Minibinder edits against a bacterial DUF2442 domain-containing protein

An aspartate in a loop was the most distinctive residue of this site on the target, a bacterial DUF2442 domain-containing protein. It lay among other acidic residues, beside a hydrophobic patch formed by a methionine and an isoleucine on a strand. All structures and outcomes described here came from computational prediction, not from measurement.

Target sequence: MSTYTFPREARIHQVRFDNECIHVKLLDGRVISVPLQWIPTLYNAMPEEREKYEINQNRTMIIWDPDRSTINDEVSIADYIEQKKEIPNVWS

Starting binder, 64 residues: PSERMGEALFKLRKQSLKGNREGVREVLEEVKDDPEFIRYKDRLVAMMDPDARRVFLEVLAEVQ

Modelled complex:
Amino acid sequence: MSTYTFPREARIHQVRFDNECIHVKLLDGRVISVPLQWIPTLYNAMPEEREKYEINQNRTMIIWDPDRSTINDEVSIADYIEQKKEIPNVWS
Amino acid sequence: PSERMGEALFKLRKQSLKGNREGVREVLEEVKDDPEFIRYKDRLVAMMDPDARRVFLEVLAEVQ
Repeated sequence: MSTYTFPREARIHQVRFDNECIHVKLLDGRVISVPLQWIPTLYNAMPEEREKYEINQNRTMIIWDPDRSTINDEVSIADYIEQKKEIPNVWS
Repeated sequence: PSERMGEALFKLRKQSLKGNREGVREVLEEVKDDPEFIRYKDRLVAMMDPDARRVFLEVLAEVQ
């Protein structure tokens, strides 16, 4: 029996924030780091409001519900997969 | 749609996206028989991501 693998899909394992970025660890081990400045709803929010996210069932999106946070937005990890590297110069 | 219905449709979309079946059910129980909801239901479904659409339609079937 041949073993086949589906193409690796970006599935969120863990989300972490620091003062400059949202960091998303994927189930396949990759880490994607996106500057908060690229996502004004997150950048302009108080840090504690960023923590009030939920991850959808198939683990492809990070969701902020305005009933629970001041943030009303969603981040699809697929939007950032076409970038092949983190942006290292904003790392610190 | 009216302001009230716009808020309900928005909440249905967000709760479906989250997979929050109880949140979807709560709103649907309030609006399922409202003629305005019935008018906009198909548009709401058309704008949903596939996973959210599945959640929404499953819960809708449960409350009918």

That aspartate was the target's Asp65, and the binder's first helix met it with Lys14, Gln15 and Lys18. From the same helix, Lys11 and Arg13 paired with the target's Asp67 and Glu74, while Phe10 and Leu17 supplied nonpolar packing. Each variant was made from the incumbent, the best design up to that point, and compared with it.

The first variant changed phenylalanine 10 to proline and lysine 14 to glutamate, and its predicted affinity was far lower than the incumbent's. Phe10 had rested on the target's Pro66 and Asn72. Lys14 had lain against Asp65, hydrogen bonded to Asn72 and the Trp64 backbone, and formed a salt bridge with Glu74. No reliable binding pose emerged. Proline tends to disrupt a helix and glutamate would face like charges, so either edit could have been responsible.

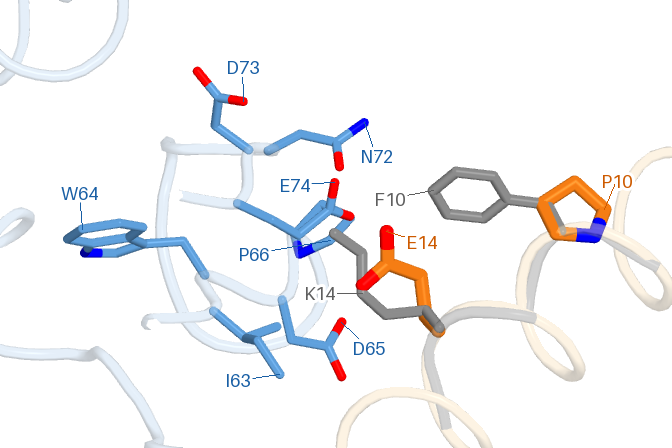
Phenylalanine 10 to proline and lysine 14 to glutamate, overlaid on the earlier pose near the target's Asp65, Pro66, Asn72 and Glu74, with old side chains gray, new ones orange and target residues blue. Each close-up shows one of several predicted models, with close polar atoms joined by dashes; some don't hold up in repeat predictions, and the text doesn't count them.

With aspartate 49 to asparagine and proline 50 to alanine in place, predicted binding rose sharply, and this variant became the incumbent. Loop position 49 only grazed the target's Met61 before and after, and position 50, in the fourth helix, had no lasting contact. Elsewhere, the binder's Lys18 gained a backbone-to-backbone hydrogen bond with the target's Gln57, while Gln15 lost its bond to Asp65 and Leu17 its packing on Ile63. Shedding a negative charge near an acidic target may have helped, as may freeing the backbone of proline, but the two edits were not separated.

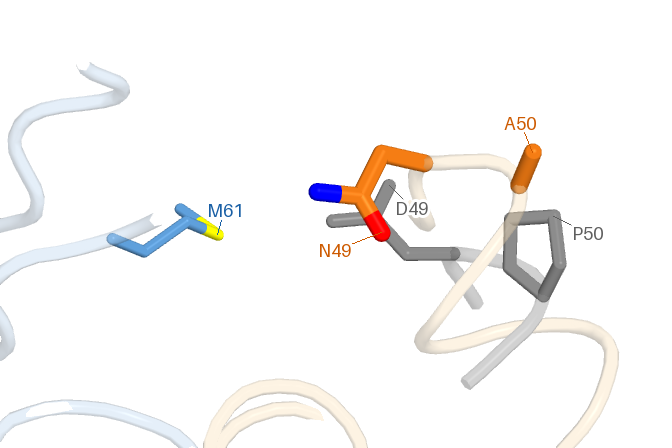
Aspartate 49 to asparagine and proline 50 to alanine, with the target's Met61.

Changing arginine 13 to lysine and glycine 19 to leucine left the binder's modelled hold on the target much looser, with no dependable pose. Arg13 had formed a salt bridge with the target's Glu74, and Gly19, in the loop after the first helix, had just brushed the target's Gln57. Lysine kept the charge but had less reach, and leucine may have crowded the loop or strained a turn suited to glycine.

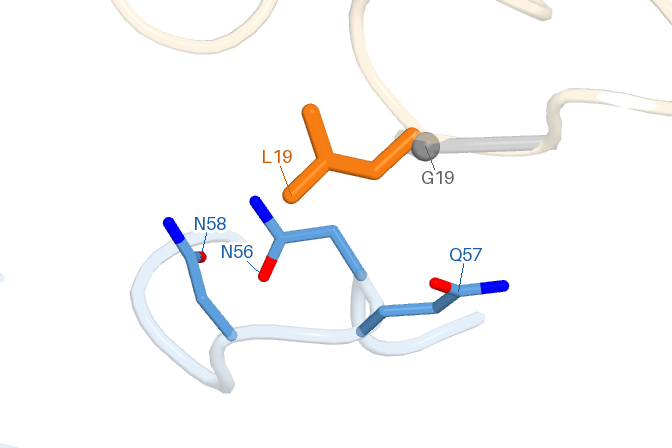
Glycine 19 to leucine, beside the target's Asn56, Gln57 and Asn58.

Together, phenylalanine 10 to glutamine, lysine 14 to glutamate, asparagine 49 to arginine and arginine 54 to leucine were predicted to disfavor binding strongly. The complex could not be modelled with confidence. The variant gave up the ring that lay on the target's Pro66 and again put an acid where lysine had paired with the target's Glu74. These seemed likelier causes than the edits at Asn49, which scarcely reached the target, or Arg54, a fourth-helix residue with no stable contact.

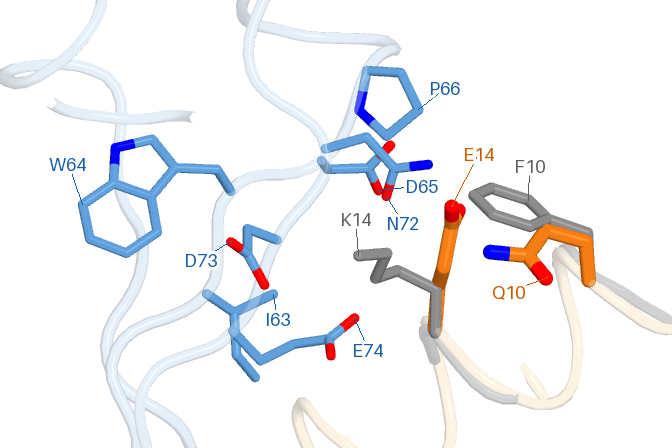
Phenylalanine 10 to glutamine and lysine 14 to glutamate, overlaid on the earlier pose near the target's Asp65, Pro66, Asn72 and Glu74.

With phenylalanine 10 to glutamate and arginine 54 to lysine, the binder underperformed the incumbent in the prediction. Glu10 lost the packing on the target's Pro66 and only skimmed Asn72, while position 54 stayed clear of the interface. The binder regained links from Lys11 to the target's Asp67 and from Gln15 to Asp65, but these did not compensate. Aromatic rings stack well on proline, so losing the ring was the more plausible cause.

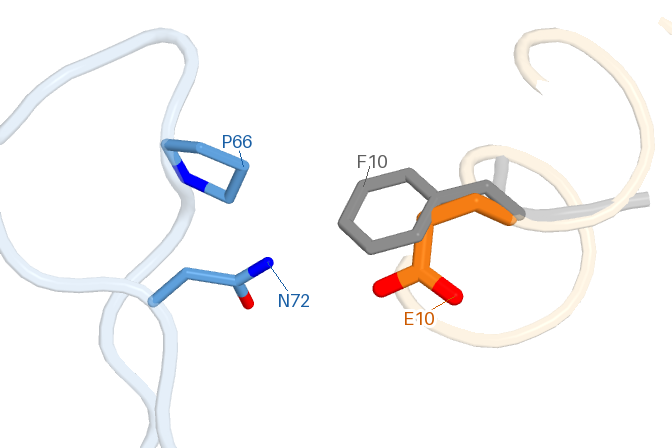
Phenylalanine 10 to glutamate, with the target's Pro66 and Asn72.

The lysine 11 to arginine variant had a higher predicted affinity than the incumbent and replaced it. In the outgoing design Lys11 had held no persistent contact, whereas Arg11 formed salt bridges with both Asp65 and Asp67 of the target. Arginine's broad guanidinium group offers several hydrogen bond donors, which probably suited two neighboring carboxylates.

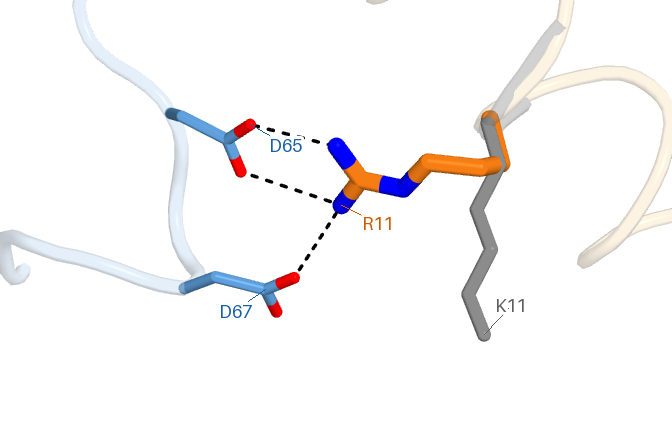
Lysine 11 to arginine, with the target's Asp65 and Asp67.

With aspartate 51 to serine in place, computed binding fell steeply. Asp51, in the fourth helix, had hydrogen bonded to the target's Asn58, although it also sat near the like charge of the target's Glu9. The variant yielded no trustworthy pose. Serine may have been too short to keep the bond, which apparently mattered more than any relief from repulsion.

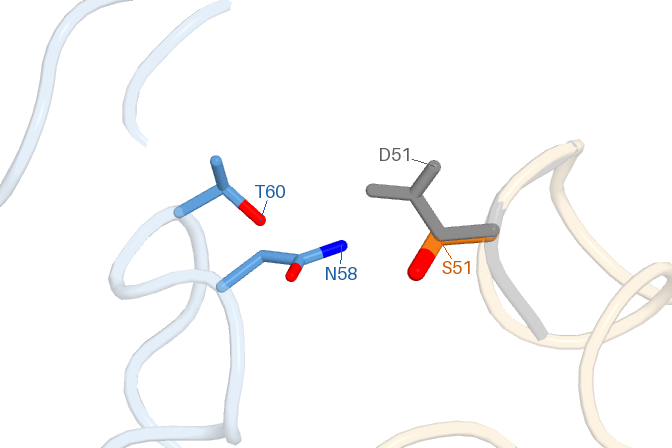
Aspartate 51 to serine, overlaid on the earlier pose beside the target's Asn58 and Thr60.

Changing lysine 14 to tyrosine left the predicted hold far looser than the incumbent's, and the binder's placement became uncertain. Lys14 had reached the target's Trp64 backbone, Asn72 and Glu74. Tyrosine could not reproduce that set of polar contacts, and its rigid ring may have been too bulky for the middle of the interface.

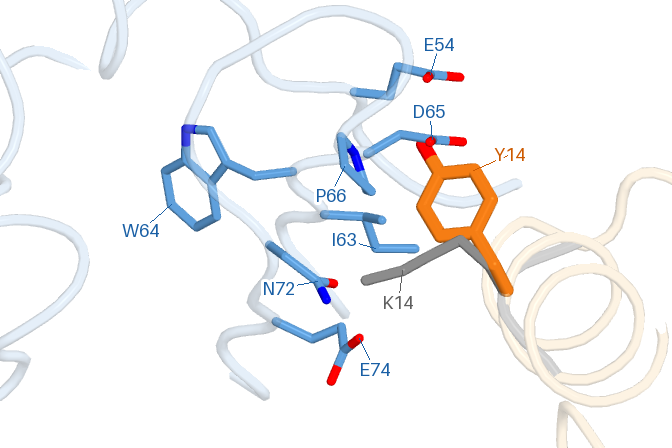
Lysine 14 to tyrosine, overlaid on the earlier pose among target residues including Ile63, Trp64, Asp65, Asn72 and Glu74.

Leucine 17 to valine with lysine 18 to tyrosine, both in the first helix, heavily disfavored binding in the model, and no convincing pose was found. Leu17 had packed against the target's Met61 and Glu74. Lys18 had lain across the target's Ile63 and formed salt bridges with Glu54 and Asp65, besides its backbone bond to Gln57. Valine shortened the nonpolar reach and tyrosine removed the charge, and either might have been enough.

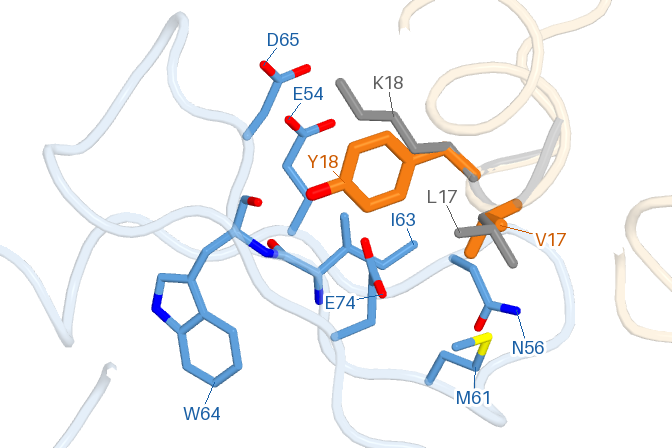
Leucine 17 to valine and lysine 18 to tyrosine, overlaid on the earlier pose near the target's Glu54, Met61, Ile63, Asp65 and Glu74.

With glutamate 7 to alanine, lysine 14 to leucine, asparagine 20 to aspartate and arginine 43 to methionine, the binder was predicted to outperform the incumbent, and all four edits were carried forward. Leu14 traded lysine's hydrogen bonds and salt bridge for packing on the target's Ile63 and Asp65, and the binder's Leu17 regained Ile63. Positions 7 (first helix), 20 (loop) and 43 (third helix) made no sustained contact before or after. Two leucines covering an isoleucine offered a plausible explanation, since nonpolar packing avoids the cost of stripping water from a charge, but no single edit could be credited.

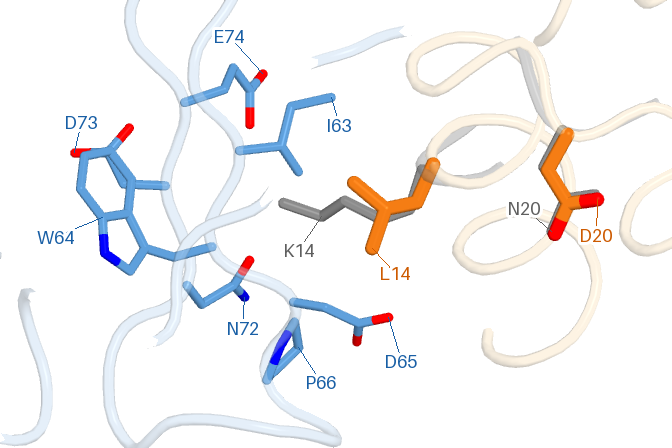
Lysine 14 to leucine and asparagine 20 to aspartate, with target residues including Ile63, Asp65, Asn72 and Glu74.

The arginine 13 to glutamate variant showed a much lower computed affinity than the incumbent. The salt bridge with the target's Glu74 vanished, the pose shifted, and the binder's Phe10 came away from the target's Asn72. Reversing the charge probably turned an anchoring attraction into repulsion.

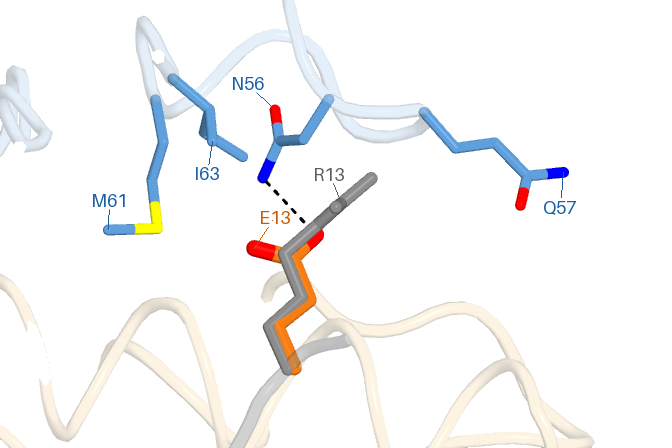
Arginine 13 to glutamate, with the old binder laid onto the new pose and the target's Asn56, Gln57, Met61 and Ile63 drawn.

With arginine 11 to lysine in place, predicted binding dropped a long way. Lys11 still formed salt bridges with the target's Asp65 and Asp67, so the contacts did not explain the loss. The result did agree with the earlier preference for arginine here, perhaps reflecting better hydrogen bond geometry.

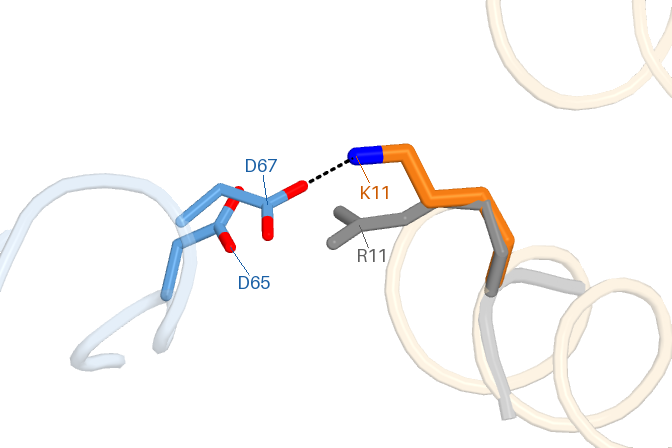
Arginine 11 to lysine, with the target's Asp65 and Asp67.

Changing glutamine 15 to methionine loosened the modelled hold considerably. In the incumbent, Gln15 of the first helix only grazed the target's Asp65, and Met15 made no regular contact. A polar amide may suit this acidic edge better, but so small a change in contacts did not account for the size of the effect.

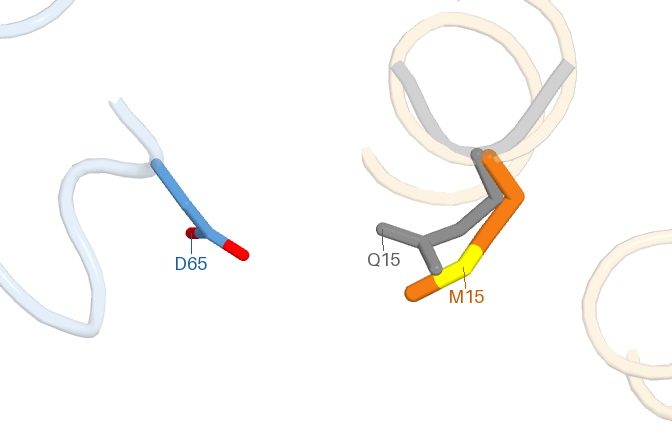
Glutamine 15 to methionine, with the target's Asp65.

Arginine 11 to lysine together with leucine 14 to lysine strongly disfavored binding in the prediction. Lys14 kept the packing on the target's Ile63 and Asp65 and recovered its polar links to Trp64, Asn72 and Glu74. However, position 11 lost both salt bridges, and the binder's Leu17 slipped off Ile63. The edit at 11 had already caused a large loss alone, so the share due to Lys14 was unclear.

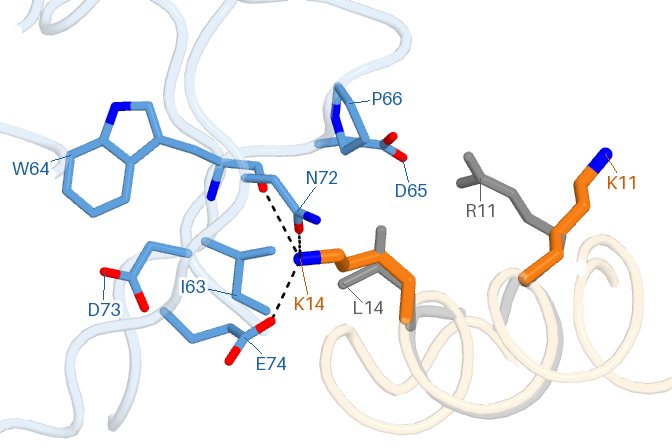
Arginine 11 to lysine and leucine 14 to lysine, with target residues including Ile63, Trp64, Asp65, Asn72 and Glu74.

With arginine 11 to glutamate and leucine 17 to tyrosine, the binder fell far short of the incumbent in predicted binding, and its pose was unresolved. Glu11 put an acid where arginine had bridged the target's Asp65 and Asp67. Tyr17 brought a larger ring to the spot where leucine had fitted against the target's Met61, Ile63 and Glu74. Repulsion and crowding were both plausible.

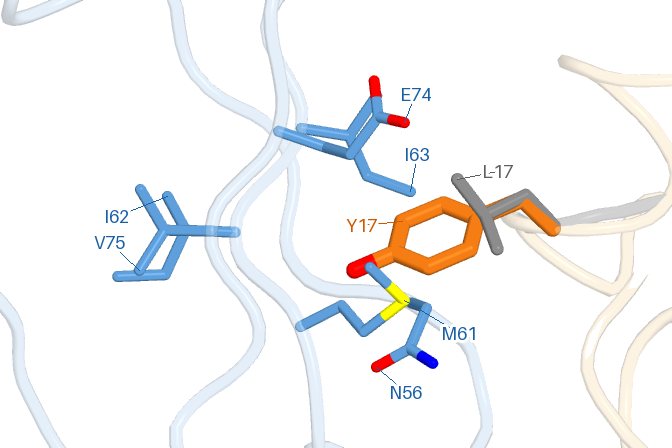
Leucine 17 to tyrosine, overlaid on the earlier pose near target residues including Met61, Ile63 and Glu74.

The leucine 14 to asparagine variant had a far lower predicted affinity than the incumbent and produced no credible pose. Leu14 had packed on the target's Ile63 and Asp65. Asparagine is similar in size but polar, so it probably offered neither leucine's nonpolar surface nor lysine's reach and charge.

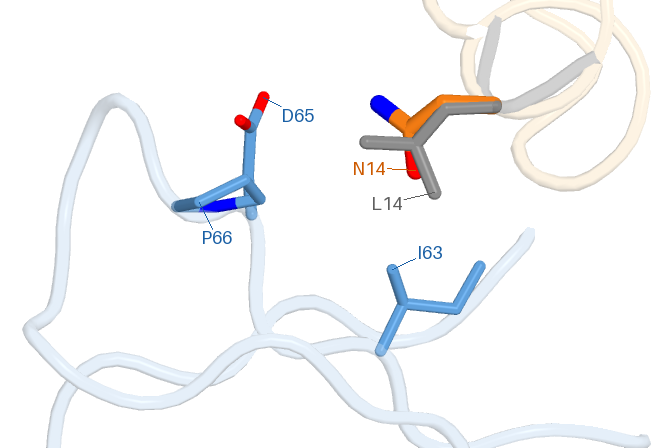
Leucine 14 to asparagine, overlaid on the earlier pose beside the target's Ile63, Asp65 and Pro66.

The best design overall was the one that introduced Leu14. It carried Ala7, Arg11, Leu14, Asp20, Met43, Asn49 and Ala50, had a confidently modelled interface, and was predicted to bind far better than the starting design.

Final binder: PSERMGAALFRLRLQSLKGDREGVREVLEEVKDDPEFIRYKDMLVAMMNADARRVFLEVLAEVQ

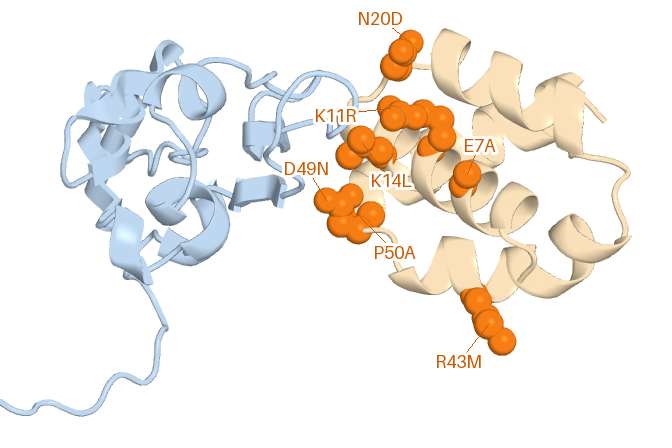
The whole final complex, with the target pale blue, the binder pale orange and the side chains that differ from the start as orange spheres.

The predictions favored a first helix with a nonpolar center flanked by positive charges. In the center, the binder's Leu14 and Leu17 covered the target's Ile63, with Leu17 also on Met61, while Phe10 lay on Pro66 and Asn72. Around them, the binder's Arg11 paired with the target's Asp65 and Asp67, Arg13 with Glu74, and Lys18 with Glu54 and Asp65. Binder Asp51 added a hydrogen bond to the target's Asn58. Lysine was a workable alternative at 14, and the pairing of Asn49 with Ala50 was favored despite little direct contact.

Single edits argued against lysine at binder position 11, glutamate at 13, tyrosine or asparagine at 14, methionine at 15 and serine at 51. On the weaker evidence of combined edits, the predictions also favored keeping Phe10, Leu17, Lys18 and Gly19, and avoiding acids at 10, 11 and 14, where the binder faced the target's acidic loop.